The nanobody covered a largely hydrophobic surface of its target, a DUF1997 domain-containing protein from Cyanobacteriota. Helices, strands and loops all contributed to this surface, which was rich in leucine, isoleucine, phenylalanine and proline.

Target sequence: MQSSSSNPYSQPSMMGAPSAVKSSESMASLSDSSQPEAVLFEGRYAGQMEMSADRETVAQYLDVHQEWFRRCAEPMQVEAIGTNGYALLIGHFGALGHEVEPKVGLLLLPQQQGVYRIETIAIPDYTPPGYDVDFRASLELNQDSNDSEAVLTHVDWELHLTVGIQLPRFIHALPKSLVKASGDRLLNQIVRQVSKRLTRKVQEDFHQVQNLPLPASYDRHRFWTGWNRDDEA

Starting nanobody: QVQLQESGGGLVQAGGSLRLSCAASAANQSFLVMGWYRQAPGKERAAAAAAFSDGGIIAADSVKGRFTISRDNAKNTVYLQMNSLKPEDTAVYYCAALSLLLLSEVYWGQGTQVTVSS

The two are predicted to dock like this:
Amino acid sequence: MQSSSSNPYSQPSMMGAPSAVKSSESMASLSDSSQPEAVLFEGRYAGQMEMSADRETVAQYLDVHQEWFRRCAEPMQVEAIGTNGYALLIGHFGALGHEVEPKVGLLLLPQQQGVYRIETIAIPDYTPPGYDVDFRASLELNQDSNDSEAVLTHVDWELHLTVGIQLPRFIHALPKSLVKASGDRLLNQIVRQVSKRLTRKVQEDFHQVQNLPLPASYDRHRFWTGWNRDDEA
Amino acid sequence: QVQLQESGGGLVQAGGSLRLSCAASAANQSFLVMGWYRQAPGKERAAAAAAFSDGGIIAADSVKGRFTISRDNAKNTVYLQMNSLKPEDTAVYYCAALSLLLLSEVYWGQGTQVTVSS
């Protein structure tokens, strides 16, 4: 399954506060059909991609996200929200008559002084069923020093993701701290895998569009061997 | 299209052993937790043991030391080794899995009977 959530790891607006500060921990329930409790999971990622071009050329490419965002988000379906927003369909999942199509809205803010920011926005006419996403990311362009013959620009980026999920009652018999810790680790593994894939896709797209050779740092072999050959478990 | 396939149940004498297995049929799914619940006659379904994606495990007090849960994330398969079985372990054992990416959908197996005779 190629689910590719967006690139959250920090910035800029306030993430969802732990509004359930006193969640009903330690209360065991024997009923199998009570109201699900929400749990907050957090993920972070920081990464870098190298572009074989000067800072201005990279910025011109990134500025026009309408030209690259949909291509780089494939196979996720993308629908425009105004000029700078996108609704991403994370996937379509169904089991035994239960169909779920999670979506997330992202706003790609115009850059300010070489810093690009992405945040969550509401999707018109859509209410997320049982989840709440707060995604923030920033990208910063840094050109290498003059010691090198090759012109390289580093795109340093980071993201922070908070996902609130209403978990089924049957999970309430499990320790909440273990659920939270394990969920955070799983989310971080997913975010890392998705973020590495998106980094590679943007890097490949930039160099193809600019007709430039890929930099030596590119790891084509690792990506080609597939989704299931990543650094996490 | 997630389906859980359970195997390994059956009839066993008290003090004996059984090993249950449960494989999820969906490739590339990441499950936060996979585990076993059991429902004895006339009782409500209760958690027996669970294994988390990061290696965390937990077991109910009634089975600690006798049941060992293990998990193969690459195969989306969970195993329950049941040793020193007692008649009170007689129950239908259900595999359960929770997927984080499918917005906490819980998937259940159809259940496998374990009967421990004295």

Residues are numbered sequentially along each chain, without an antibody numbering scheme. All structures were predicted, and every change in binding reflects a model's assessment of the interface rather than a measurement. Each step was compared with the parent, meaning the best design up to that point.

## Step 1: Tyrosine at position 52

The substitution p.Phe52Tyr added a hydroxyl to a CDR2 ring that lay against target Leu174, Leu178, Val179 and Ser182. It was computed to be unfavorable, and the starting design remained the parent. The variant could not be placed with confidence, but this mostly nonpolar patch may have offered the hydroxyl no suitable partner.

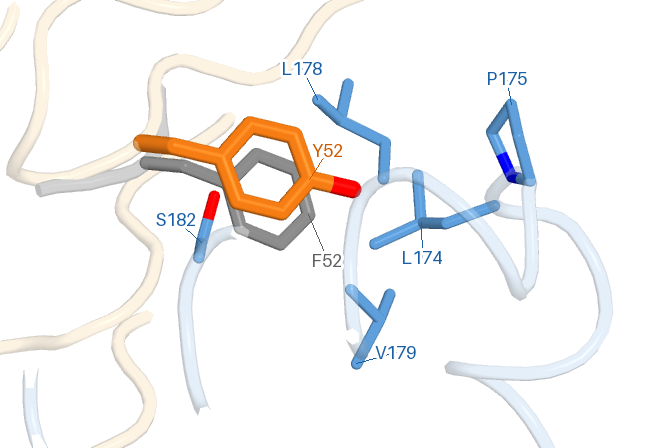
The site of p.Phe52Tyr near target Leu174, Leu178, Val179 and Ser182, with the old side chain gray, the new one orange and target residues blue, as in all close-ups. Here and below, any dashes link polar atoms that lie close in one sampled model; the discussion ignores those that don't recur across predictions.

## Step 2: Aspartate at position 56

Gly56 of CDR2, which only grazed target Leu178, was replaced in p.Gly56Asp. The change was computed to be essentially neutral and was not carried forward. In a shifted pose, the aspartate rested against Leu178 and binder Gln1 reached target Ala95, so added contact did not by itself bring a predicted gain.

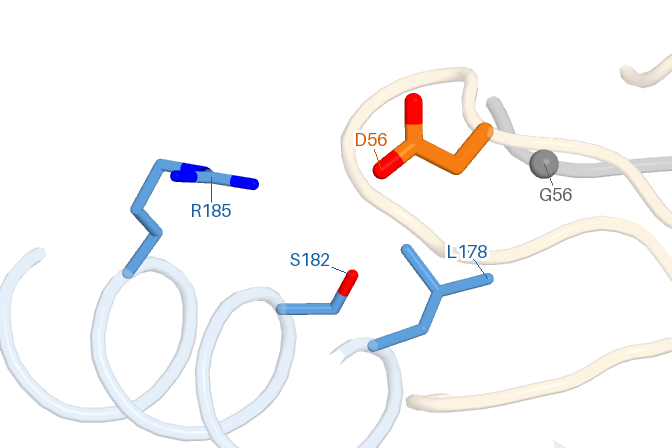
Binder substitution p.Gly56Asp beside target Leu178, Ser182 and Arg185.

## Step 3: Glutamine at position 52

With p.Phe52Gln, a flexible amide replaced the ring that covered target Leu174, Leu178, Val179 and Ser182. This was computed to be unfavorable. No reliable pose emerged, though glutamine would be expected to cover these aliphatic side chains less well than phenylalanine did.

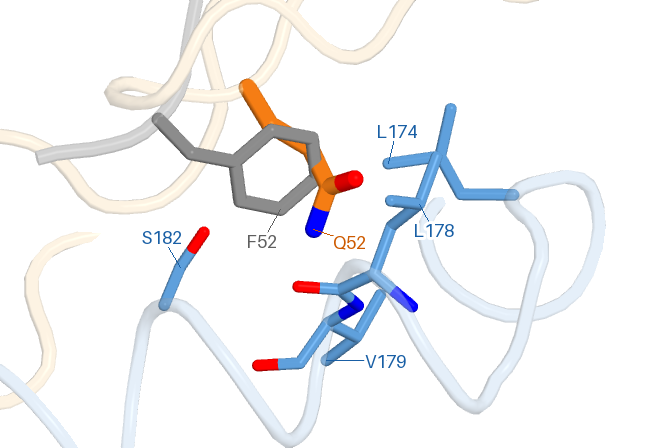
Position 52 in p.Phe52Gln, with target Leu174, Leu178, Val179 and Ser182.

## Step 4: Phenylalanine at position 56

The substitution p.Gly56Phe put an aromatic ring where the binder had made only glancing contact with target Leu178. The result was computed to be unfavorable, and the binding arrangement was uncertain. Since aspartate had been tolerated, the bulk of the ring was a likelier cause than the loss of glycine's flexibility.

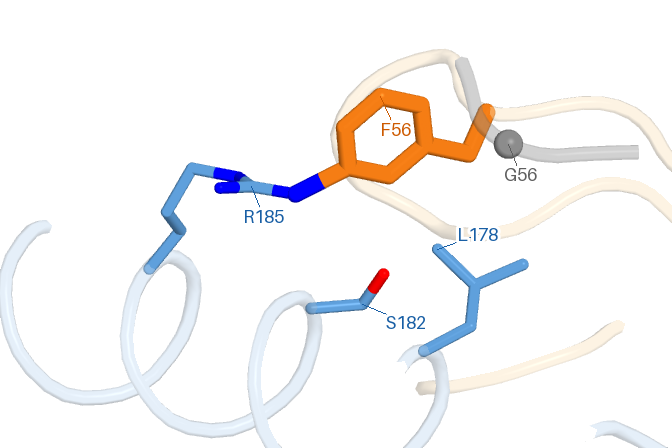
Target Leu178, Ser182 and Arg185 around binder substitution p.Gly56Phe.

## Step 5: Lysine at position 52

In p.Phe52Lys, the ring facing target Leu174, Leu178, Val179 and Ser182 gave way to a long, positively charged side chain. The exchange was computed to be unfavorable and yielded no dependable pose. Like tyrosine and glutamine, lysine brought a polar group to a site that apparently preferred hydrocarbon.

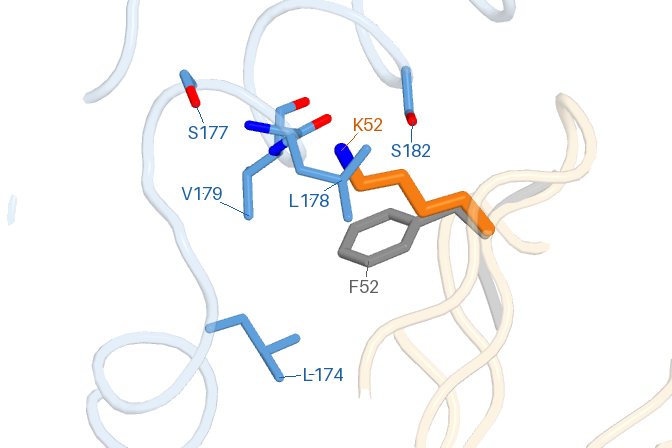
The p.Phe52Lys variant laid onto the parent's pose, near target Leu174, Leu178, Val179 and Ser182.

## Step 6: Tyrosine at position 100

CDR3 residue Leu100, altered by p.Leu100Tyr, sat among target Phe41, Ile165, Leu186 and Leu187. The substitution was computed to be unfavorable, leaving the parent unchanged. The model did not settle on a pose; a rigid ring with a polar tip may have fitted poorly into this nonpolar site between strands and helix.

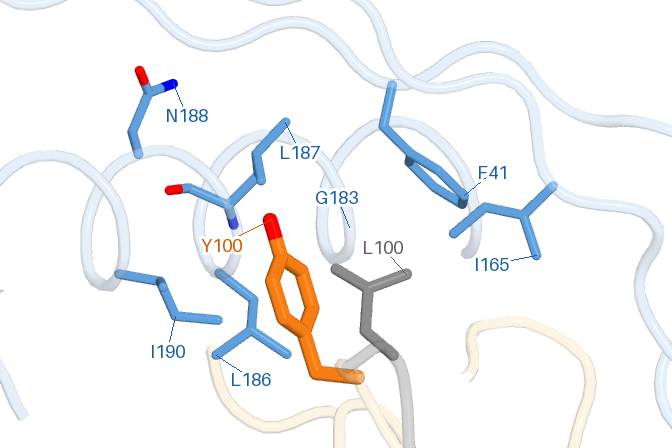
The p.Leu100Tyr variant superimposed on the parent's pose, with target Phe41, Ile165, Leu186 and Leu187.

## Step 7: Arginine at position 99

The substitution p.Ser99Arg lengthened a CDR3 residue that had no consistent contact with the target. It was computed to be strongly favorable, and the variant became the parent. Arg99 formed a hydrogen bond to the backbone of target His92 and lay against Phe93. Arginine suits such a loop because its tip can donate hydrogen bonds to a carbonyl while its stem covers a ring.

The pose also shifted. Binder Leu101 left target Ile190 for Ile90 and Phe93, Leu102 exchanged Phe93 for Ile90, and Leu100 lost Leu187. The gain therefore probably reflected both the new anchor and a resettling of CDR3 toward this target loop.

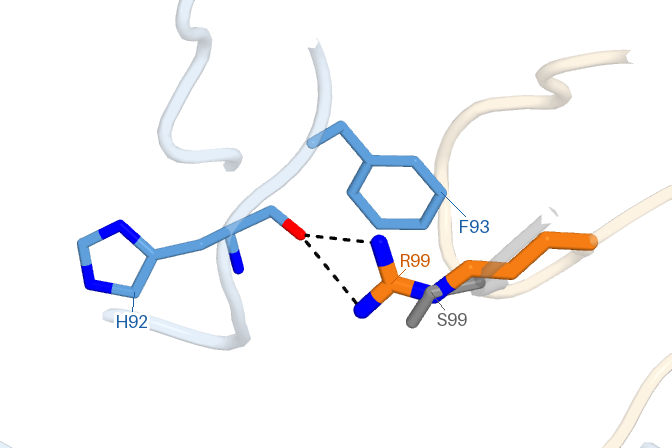
Binder substitution p.Ser99Arg with target His92 and Phe93.

## Step 8: Threonine at position 100

In the new parent, Leu100 touched target Phe41 and Ile165, and p.Leu100Thr made this side chain shorter and more polar. The effect was computed to be strongly unfavorable, with no trustworthy pose. Taken with the tyrosine result, this suggested a need for a nonpolar side chain of about leucine's size.

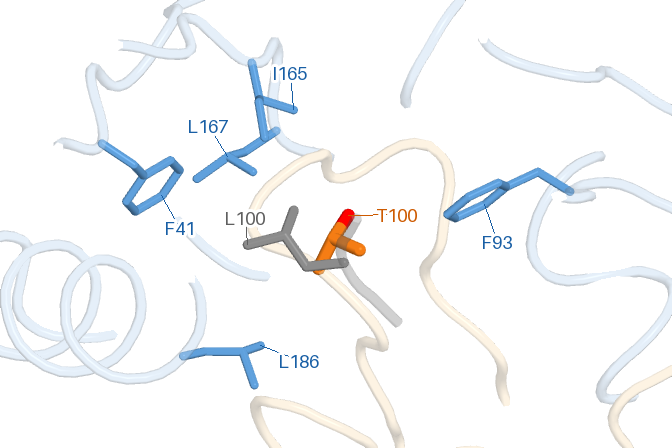
The p.Leu100Thr variant laid onto the parent's pose, near target Phe41, Ile165 and Leu186.

## Step 9: Arginine at position 98

Binder Leu98 rested on target Pro168 and Ile171 before p.Leu98Arg introduced a charge there. This substitution was computed to be strongly unfavorable. The complex was not confidently resolved, but the charged group may have been costly to bury against these nonpolar residues, unlike its neighbor Arg99, which had a backbone partner.

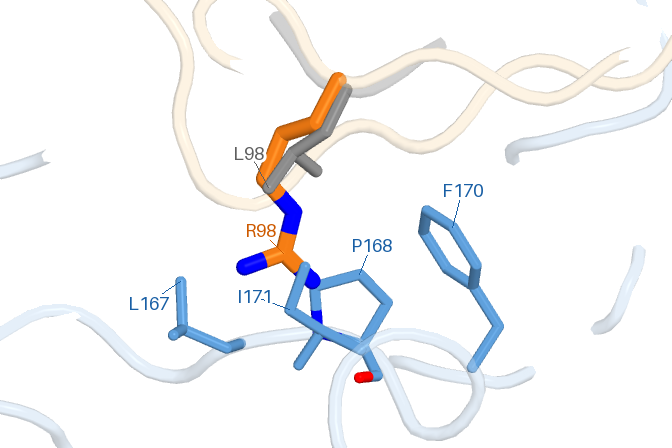
Target Pro168, Phe170 and Ile171 with the p.Leu98Arg variant superimposed on the parent's pose.

## Step 10: Tyrosine at position 52 alongside Arg99

The substitution p.Phe52Tyr was next made in the Arg99 parent, where Phe52 still contacted target Leu174, Leu178, Val179 and Ser182. Here it was computed to be strongly unfavorable. The pose moved, yet tyrosine kept the same partners, so the contacts alone did not explain the loss. A hydroxyl that shed water without gaining a hydrogen bond would fit the earlier results at this position.

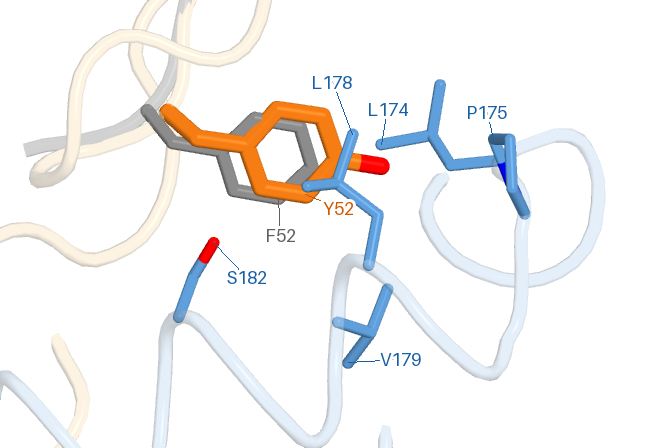
Substitution p.Phe52Tyr in the Arg99 background, beside target Leu174, Leu178, Val179 and Ser182.

## Step 11: Valine at position 32

The CDR1 substitution p.Leu32Val shortened a side chain that lay along a target helix at Ser182, Gly183 and Leu186. Although chemically conservative, it was computed to be strongly unfavorable. The variant's placement was uncertain; valine may have lacked the reach to fill the hollow that a glycine leaves on a helix face.

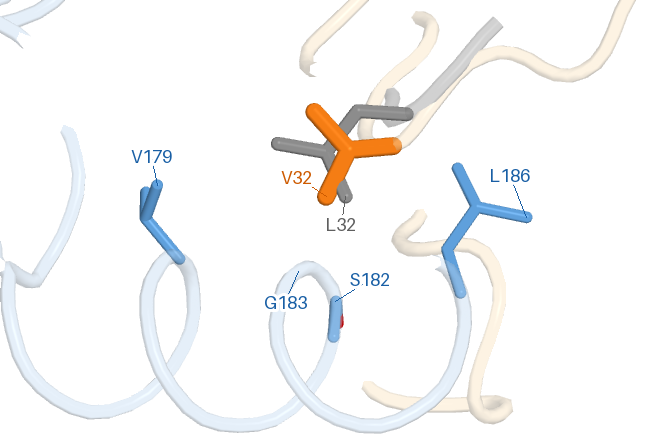
Binder substitution p.Leu32Val next to target Ser182, Gly183 and Leu186.

## Step 12: Glutamate at position 106

Val106 of CDR3 contacted target Pro168 and Phe170, and p.Val106Glu replaced it with a longer, acidic residue. The change was computed to be favorable and joined Arg99 in the parent. The pose shifted, but Glu106 touched the same residues and formed no identified salt bridge, leaving the gain unexplained by contacts. Its methylene groups possibly preserved the packing while the carboxylate stayed in water.

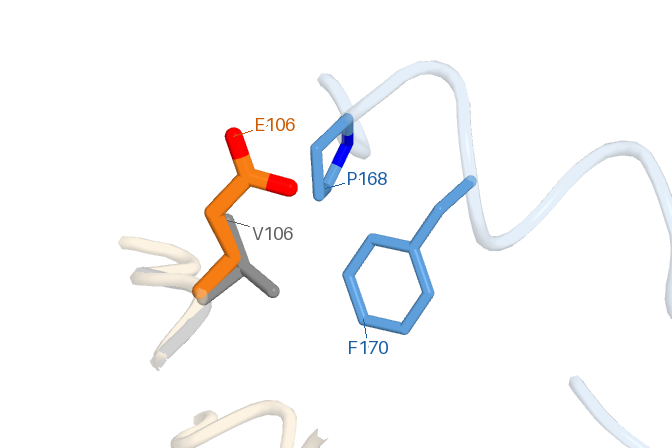
Substitution p.Val106Glu with target Pro168 and Phe170, the old binder laid onto the new pose.

## Step 13: Aspartate at position 103

The substitution p.Leu103Asp placed a short acid where CDR3 had nestled among target Phe93, Val100, Pro102, Pro129 and Tyr131. It was computed to be strongly unfavorable, and the parent was retained. No convincing pose was obtained, but aspartate would probably have removed hydrophobic packing and buried an unpaired charge.

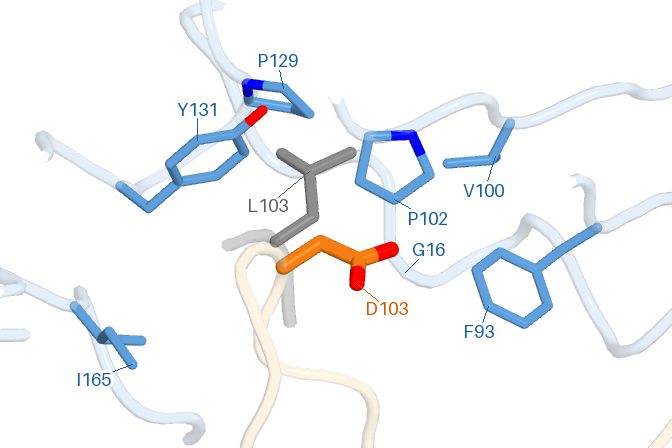
Target Phe93, Val100, Pro102, Pro129 and Tyr131 around binder substitution p.Leu103Asp.

## Step 14: Proline at position 102

Binder Leu102, the site of p.Leu102Pro, reached target Ile90, Pro102, Val104, Tyr131, Val133 and Val163. The substitution was computed to be unfavorable and was not kept. In the altered pose, proline touched only Ile90 and Phe93. Binder Leu101 lost both of those partners and Glu105 lost Phe93, although Val33 gained target Phe170. Proline was probably too short to reach the strands, and its constrained backbone may have displaced its neighbors.

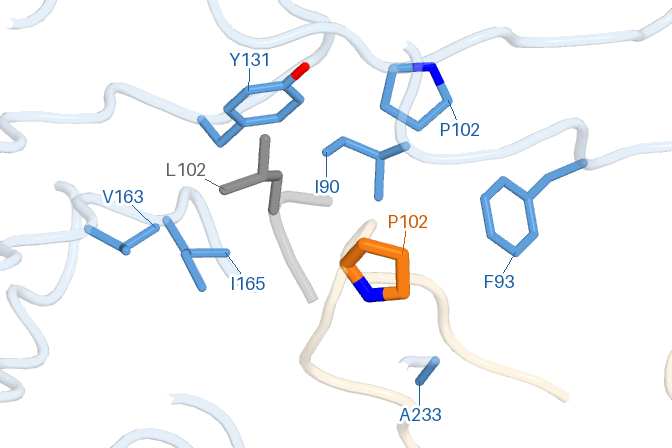
Binder substitution p.Leu102Pro near target Ile90, Phe93, Pro102, Tyr131 and Val163.

## The resulting design and the target's preferences

The best design overall was p.Ser99Arg + p.Val106Glu. It was computed to be strongly favorable relative to the start, although confidence in its modelled interface was only moderate.

Final nanobody: QVQLQESGGGLVQAGGSLRLSCAASAANQSFLVMGWYRQAPGKERAAAAAAFSDGGIIAADSVKGRFTISRDNAKNTVYLQMNSLKPEDTAVYYCAALRLLLLSEEYWGQGTQVTVSS

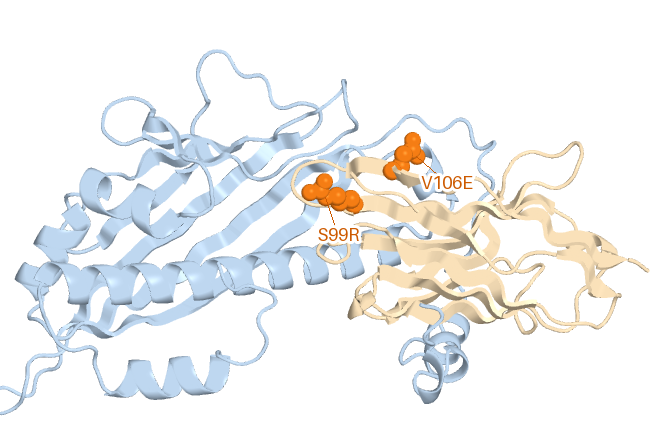
The whole final complex, with the target pale blue, the binder pale orange and the side chains that differ from the start shown as orange spheres.

The predictions favored a hydrophobic core supplied largely by CDR3 leucines. Binder Leu98 lay on target Pro168, Phe170 and Ile171, Leu100 on Phe41 and Ile165, Leu102 on the strands around Val104 and Val133, and Leu103 between Phe93 and Tyr131. Against the target helix, they favored phenylalanine at binder position 52 and leucine over valine at 32.

Charge was favored at particular sites, namely arginine at binder position 99, reaching the target His92 backbone, and glutamate at 106. Binder Asp54 paired with target Arg185, while Tyr37, Ser104 and Glu105 formed hydrogen bonds to the target backbone, but the importance of these contacts was not tested.

On the predicted evidence, the changes to avoid were polar or charged groups at binder positions 52, 98, 100 and 103, a bulky ring at 56, a shorter side chain at 32 and proline at 102.